The binder covers a largely helical surface of TorD, a Georgenia chaperone involved in maturation of the molybdoenzyme TorA. This surface combines a proline-containing loop, exposed nonpolar side chains and several arginines. The binder is a 72-residue miniprotein with three helices.

Target sequence: MTQQVLGRSRAVGEAVAAVARAVGTPGPRSFADLHTVSWPVHDAESLRGAALLAESRLSAERPERLLVDHHRLFVGDAHRPPVAPPAPPATSGHALAGLLGRVGIAGPPDLAAALHAYAVLLEAPHEHGAARHELVHDHLLTWGTRCLSRAQLGAQSFCYQGVATLGLGLLRYAAAG

Starting binder sequence: DKDFTEAEQEQIIEEFIAAVEAYQASVGSDGNGNLSEAELDDLVKTPDFKAWYAKHGDWYKQWEREYYGLDR

Here is the predicted structure of the unmutated complex.
């Protein structure tokens, strides 16, 4: 395996992990990672996503806005369900929980955990081919793509527009590989 | 700088959202998730936000420094 291929897998993993943290429980480090990782996807849509993230920083988007946008997109409340529910459909939840357990990922079996698991599996790509394939094809490319598509359409901050757009770009990359 | 656990950050965010919801109730907002710049300016002046900031301002300041590259 060439140095170039291993370097790209690592870059994809780091970018996926940054998206996972932004979708999951946002905080200082999760948002900092968005502007420090190298985004390894360069199609026109992914470049637009990177520009949106840059605009979030350049316009100094307020933390209050980012936290409110995250909550309305992924968490919701009793009166308003999340715009982009990050939970798998009921038919997928048990299988995802089992896969997360094998990878050592704690917490609810949701999109953030699935993205985190994918990033972990990319650290040792030759050791986990079947688990990686299952994660991508049964979860990320199905309900994961739907969640990020809803987030892309519903986000009201440059930050979350960029995160969702780049996340979709990373999933297109995962589909091609 | 402190490394916050995921549980700590969940609690901090939950308390922040409670302050936002209290503000929205006080002004009769529909709570549609959109806060205008004027509403954000009003939110940060409320007693609930001030109490949150007094408790969690270190987390907030760390965010500003790490995300925006500002040294506060």
């Amino acid at each position: 395996m060439t140095q170039q291929v291993l370097g790209r897998s690592r870059a994809v993993g780091e970018a996926v992990a940054a998206v996972a943290r932004a979708v999951g429980t946002p905080g200082p480090r999760s948002f900092a990672d968005l502007h420090t990782v190298s985004w390894p996807v360069h199609d026109a849509e992914s470049l637009r996503g990177a520009a949106l993230l840059a605009e979030s920083r350049l316009s100094a988007e307020r933390p209050e806005r980012l936290l409110v946008d995250h909550h309305r997109l992924f968490v919701g409340d009793a009166h308003r369900p999340p715009v982009a529910p990050p939970a798998p459909p009921a038919t997928s939840g048990h299988a995802l929980a089992g896969l997360l357990g094998r990878v050592g990922i704690a917490g609810p079996p949701d999109l953030a955990a699935a993205l985190h698991a994918y990033a972990v599996l990319l650290e040792a790509p030759h050791e986990h081919g079947a688990a990686r394939h299952e994660l991508v094809h049964d979860h990320l490319l199905t309900w994961g793509t739907r969640c990020l598509s809803r987030a892309q359409l519903g986000a009201q901050s440059f930050c979350y527009q960029g995160v969702a757009t780049l996340g979709l770009g990373l999933l297109r990359y995962a589909a091609a590989g | 700088d402190k490394d916050f656990t995921e549980a700590e950050q969940e609690q901090i965010i939950e308390e922040f959202i409670a302050a936002v919801e209290a503000y929205q109730a006080s002004v009769g907002s529909d709570g549609n998730g959109n806060l205008s710049e004027a509403e954000l300016d009003d939110l940060v002046k409320t007693p609930d936000f001030k109490a949150w900031y007094a408790k969690h301002g270190d987390w907030y300041k760390q965010w500003e420094r790490e995300y925006y590259g500002l040294d506060r």

All structures and binding outcomes here are predictions, unsupported by experiment. Each mutant is built on and compared with the reference, the best design up to that point. Residues belong to the binder unless assigned to the target.

W59→S, in helix 3, is predicted to destabilize the complex severely. The tryptophan lies against target P28 and L67, whereas serine makes no lasting contact, and neighbouring Y60 and Q62 also lose packing. A large ring is probably needed to span the target's loop and helix here.

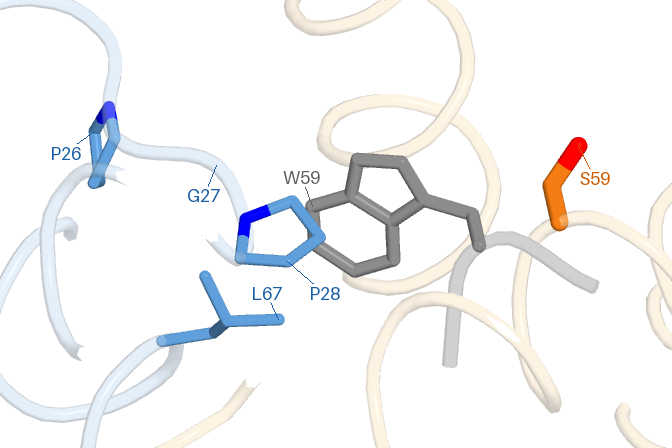
W59→S with target P26, G27, P28 and L67; in close-ups the old side chain is gray, the new one orange and target residues blue. In every panel, a dashed line is a polar contact in that particular model; the text follows the consensus of the predictions, so the two can differ.

Once L40→W is made in helix 2, the modelled interaction is weakened. Leucine rests on target R62 and R65. Tryptophan also reaches target E64 and V68, but D3 loses its salt bridge to target R29 and Y60 leaves target P63, suggesting that the bulk disturbs the fit elsewhere.

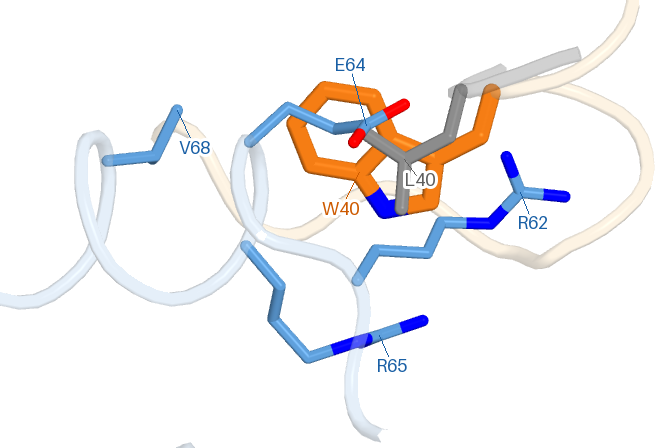
L40→W with target R62, E64, R65 and V68.

The F16→W/L40→F mutant is expected to associate far less readily than the reference. In helix 1, W16 retains packing against target E64, L67 and V68 and adds a hydrogen bond to the backbone of target E64, a residue that F40 now touches too. Crowding is plausible, but neither mutation can be blamed individually.

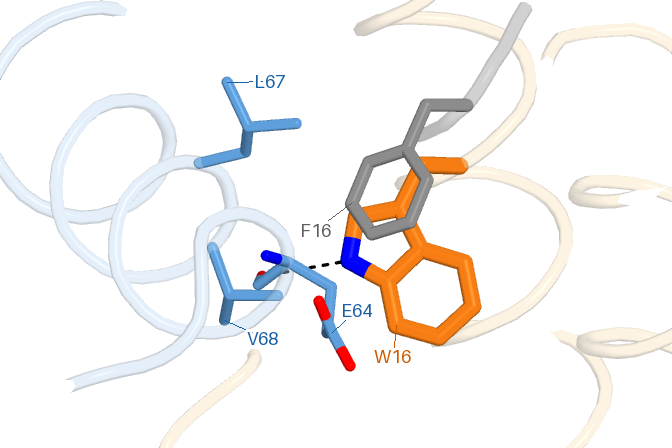
F16→W with target E64, L67 and V68.

Predicted affinity falls sharply following L43→P in helix 2. Neither residue steadily touches the target, yet L35 loses its backbone hydrogen bond to target R65, and E37 and L40 disengage from target R62. Proline, which lacks an amide hydrogen, probably distorts the helix that positions them.

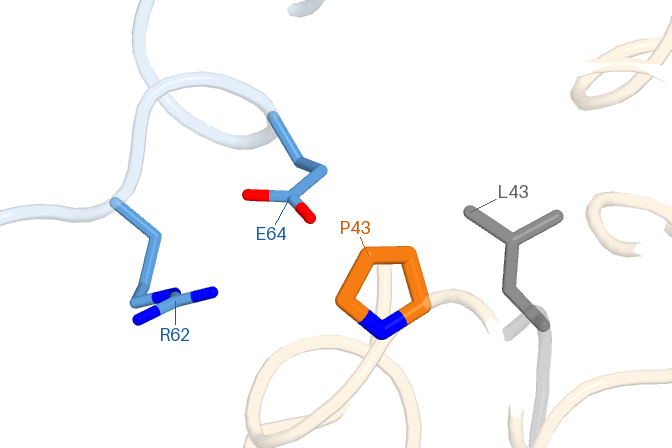
L43→P with target R62 and E64, the old binder superimposed on the new pose.

When Q9→M/N34→H/Q62→F/W63→Y is modelled, the complex is destabilized. M9 in helix 1 settles on target G27 and P28, loop residue H34 hydrogen-bonds to target Q156, and F62 in helix 3 reaches target R29. However, position 63 gives up target L67, and E6, E10 and Y68 lose hydrogen bonds. The individual effects cannot be separated.

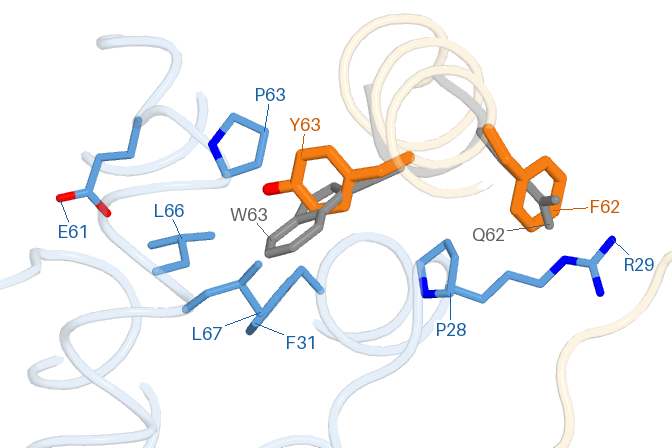
W63→Y/Q62→F with target P28, R29, F31, E61, P63, L66 and L67.

With N32→M, computed binding holds steady. In the loop after helix 1, methionine lies against target R80, which asparagine only grazes. The added contact brings no evident benefit, and the starting design remains the reference.

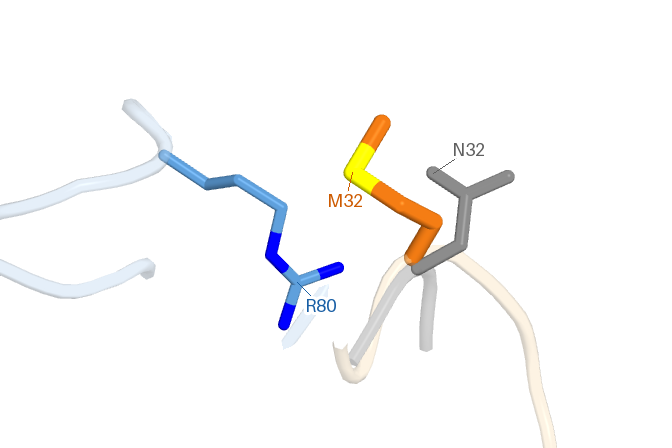
N32→M with target R80.

Q62→S leaves the predicted stability of the complex essentially unchanged. The shorter serine gives up most of the glutamine's contact with target P28, so that contact appears dispensable.

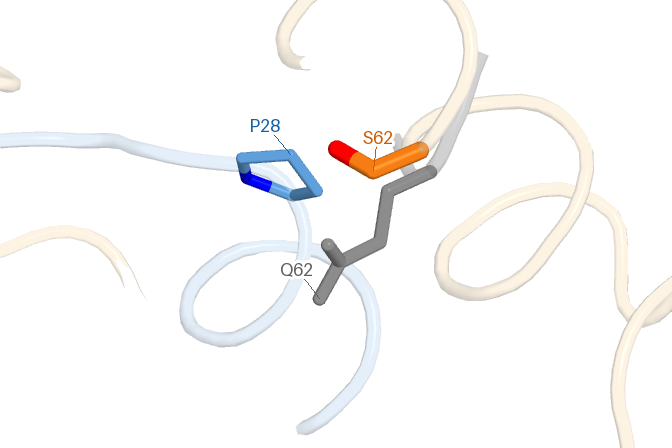
Q62→S with target P28.

Once E6→V/I17→V is introduced in helix 1, the modelled interaction is undermined. V6 cannot replace the glutamate's hydrogen bond to target T25 and scarcely reaches it, while the smaller V17 still meets target H71. Either mutation could be responsible.

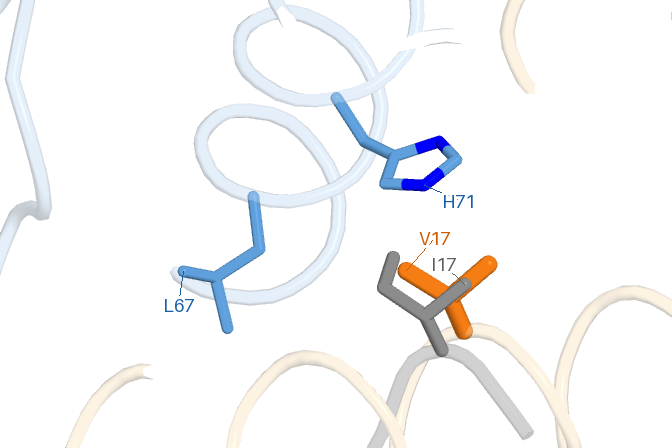
I17→V with target L67 and H71.

The Q9→N mutant is predicted to associate far more readily and becomes the reference. Glutamine only skims the target loop from T25 to P28, whereas asparagine, one methylene shorter, fits against target P26 and G27. Elsewhere, F4 gains contact with target P28, E66 with target R29, and N34 with the backbone of target Q156, although E6 loses its hydrogen bond. The shorter amide may let the binder seat more closely.

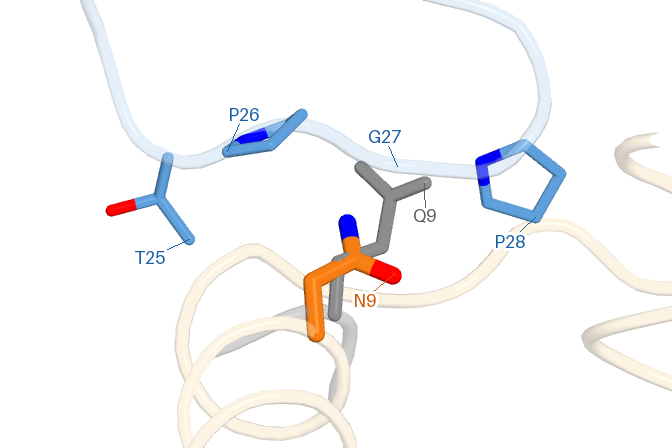
Q9→N with target T25, P26, G27 and P28.

Computed affinity is maintained following K2→G/E66→H. Position 2, near the amino terminus, has no lasting contact in either form. In helix 3, H66 stays against target P28 and R29 but exchanges a salt bridge to that arginine for a hydrogen bond. D3 also loses its bridge to target R29, suggesting that charge pairing there matters little.

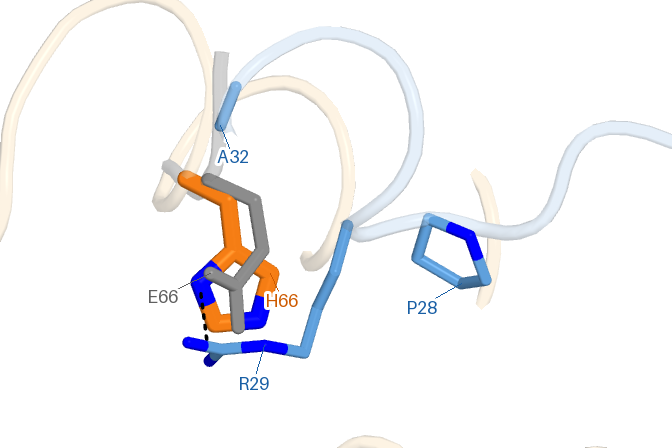
E66→H with target P28, R29 and A32.

When E21→K/G33→L is modelled, the complex is stabilized, and both mutations join N9 in the reference. In helix 1, K21 replaces a like-charge approach to target D77 with a salt bridge. In the following loop, L33 covers target H71 and R72, where glycine offers almost nothing, and nearby D30 gains a salt bridge to target R80. Both mutations are chemically reasonable contributors, but neither is tested alone.

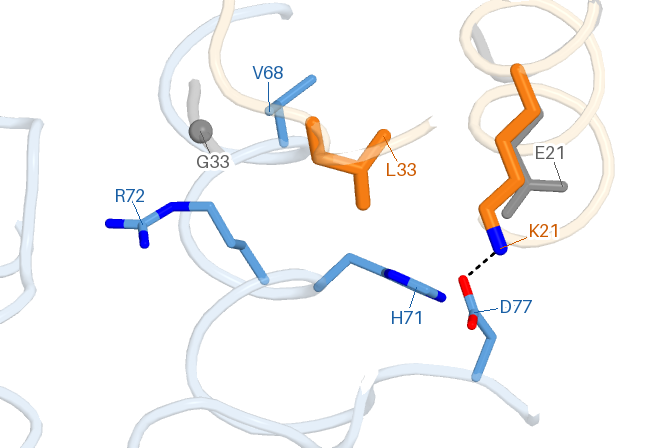
G33→L/E21→K with target V68, H71, R72 and D77, the old binder superimposed on the new pose.

With I13→V in helix 1, predicted binding stays level with the reference. Valine keeps target P26 but no longer reaches target L67. The loss may be tolerated because F16, W59 and W63 also cover that leucine.

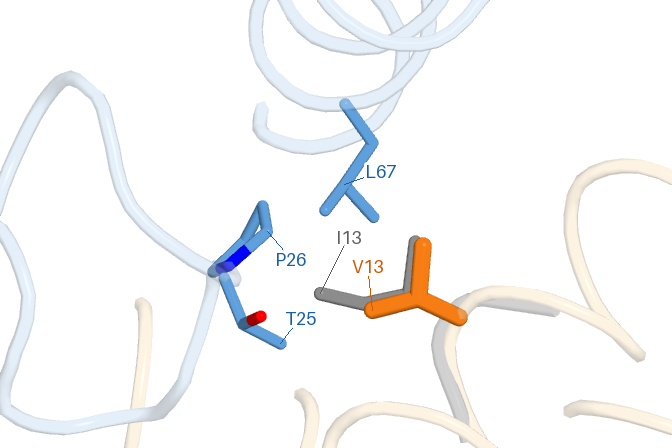
I13→V with target T25, P26 and L67.

I13→V/L33→G/W63→F/Y68→H leaves the modelled complex about as stable as before. G33 forfeits target H71 and R72, and neither V13 nor F63 reaches target L67. In return, F63 touches target G27, and H68 in helix 3 adds a backbone hydrogen bond to target R57. Gains may offset losses, so this does not show that L33 is dispensable.

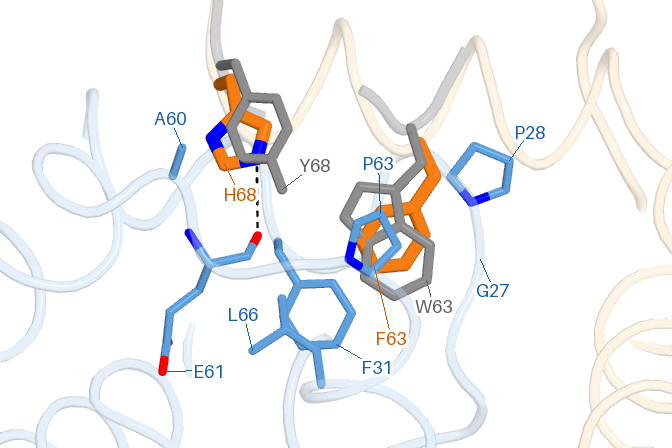
W63→F/Y68→H with target G27, P28, F31, A60, E61, P63 and L66.

Once V20→A is made in helix 1, the predicted interaction is preserved. Alanine is too short to keep the valine's contact with target V68, which therefore seems to contribute little.

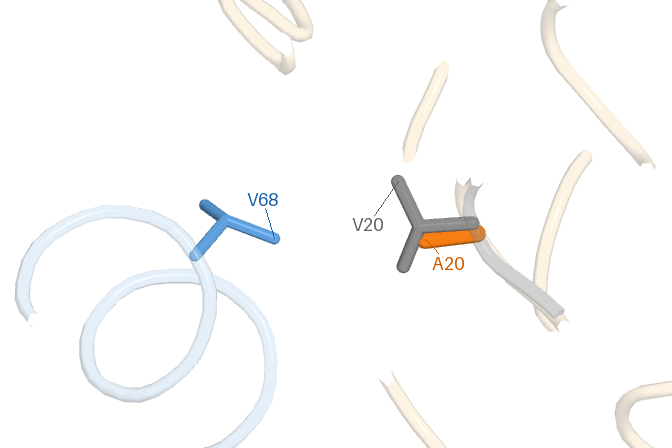
V20→A with target V68.

The E10→R/F16→K/N34→M/F49→Y mutant is expected to associate less readily than the reference. R10 loses the hydrogen bond to target T25. K16 leaves target V68 and forms a salt bridge with target E64, to which Y49 in helix 3 now hydrogen-bonds. M34 trades its hydrogen bond to target Q156 for broader packing. Placing a charge beside target L67 may be costly, although this mutant does not isolate that effect.

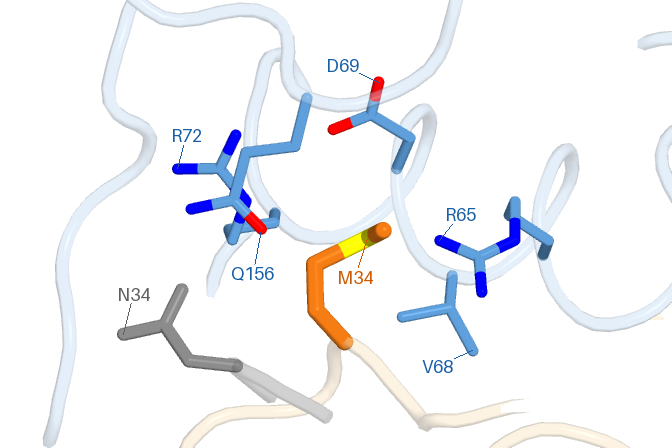
N34→M with target R65, V68, D69, R72 and Q156.

Predicted affinity is maintained following F4→Y in the amino-terminal loop. Either ring rests on target P28, and the added hydroxyl finds no hydrogen-bond partner on the target.

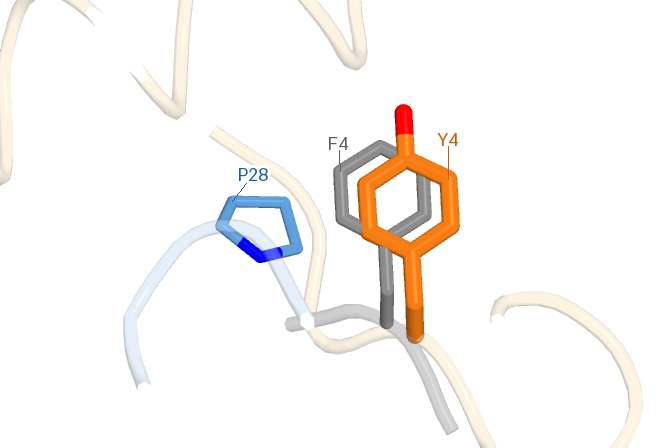
F4→Y with target P28.

When F4→Y/V20→A is modelled, the stability of the complex is largely unaffected, as with each mutation alone. Y4 stays on target P28, while A20 again releases target V68. The reference is unchanged.

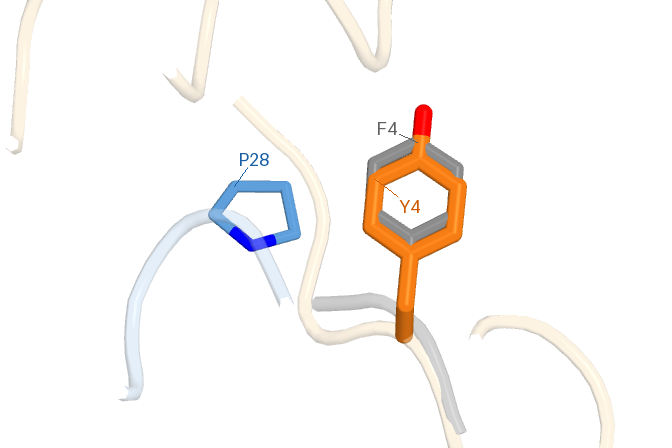
F4→Y in the double mutant, with target P28.

With F4→Y/N32→D/W63→F/Y68→H, computed binding improves, and all four mutations are retained. Y4 and D32 keep their predecessors' contacts with target P28 and R80, respectively. F63 covers the same nonpolar patch as tryptophan, and H68 keeps the hydrogen bond to the backbone of target E61 while losing packing there. Y67 gains target C159, and E10 loses its hydrogen bond to target T25. An aspartate beside target R80 may help electrostatically, but these modest shifts do not clearly explain the gain.

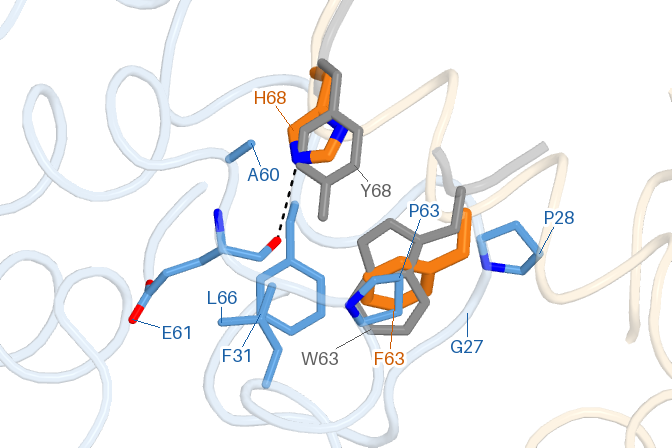
W63→F/Y68→H with target G27, P28, F31, A60, E61, P63 and L66.

The best design overall is thus F4→Y/Q9→N/E21→K/N32→D/G33→L/W63→F/Y68→H. It is predicted to bind far better than the starting design, and its interface is modelled with confidence.

Final binder sequence: DKDYTEAENEQIIEEFIAAVKAYQASVGSDGDLNLSEAELDDLVKTPDFKAWYAKHGDWYKQFEREYHGLDR

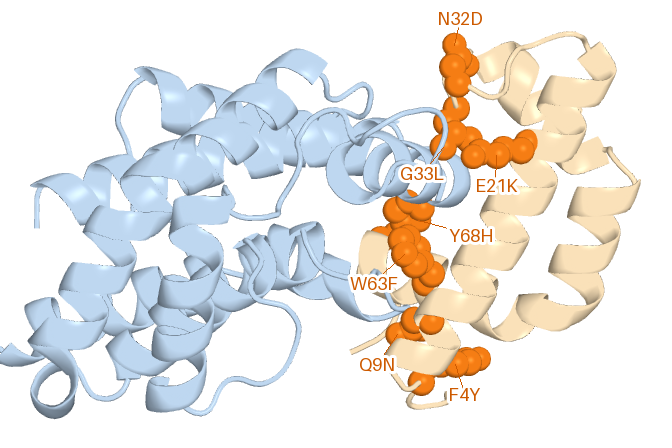
The final complex, with the target pale blue, the binder pale orange and side chains that differ from the start as orange spheres.

Against this target, the predictions favour aromatic cover of the nonpolar surface formed by target P28, F31, P63, L66, L67 and V68. F16, W59, Y60, Y67 and phenylalanine or tryptophan at position 63 supply it, with the most direct evidence for W59. Beside target P26 and G27, the compact N9 is strongly preferred to glutamine.

Around this core, the favoured designs complement the target's charges, placing E37 and D41 at target R62, D30 at target R80 and K21 at target D77. They also have leucine at position 33, over target H71 and R72, though its benefit is seen only together with K21. Positions 13, 20 and 62 tolerate smaller side chains, and position 4 accepts phenylalanine or tyrosine. The predictions argue against a small polar residue at 59, proline within helix 2 and aromatic bulk in place of L40. More tentatively, they favour keeping F16, since both mutants that replace it fare worse but carry other mutations too.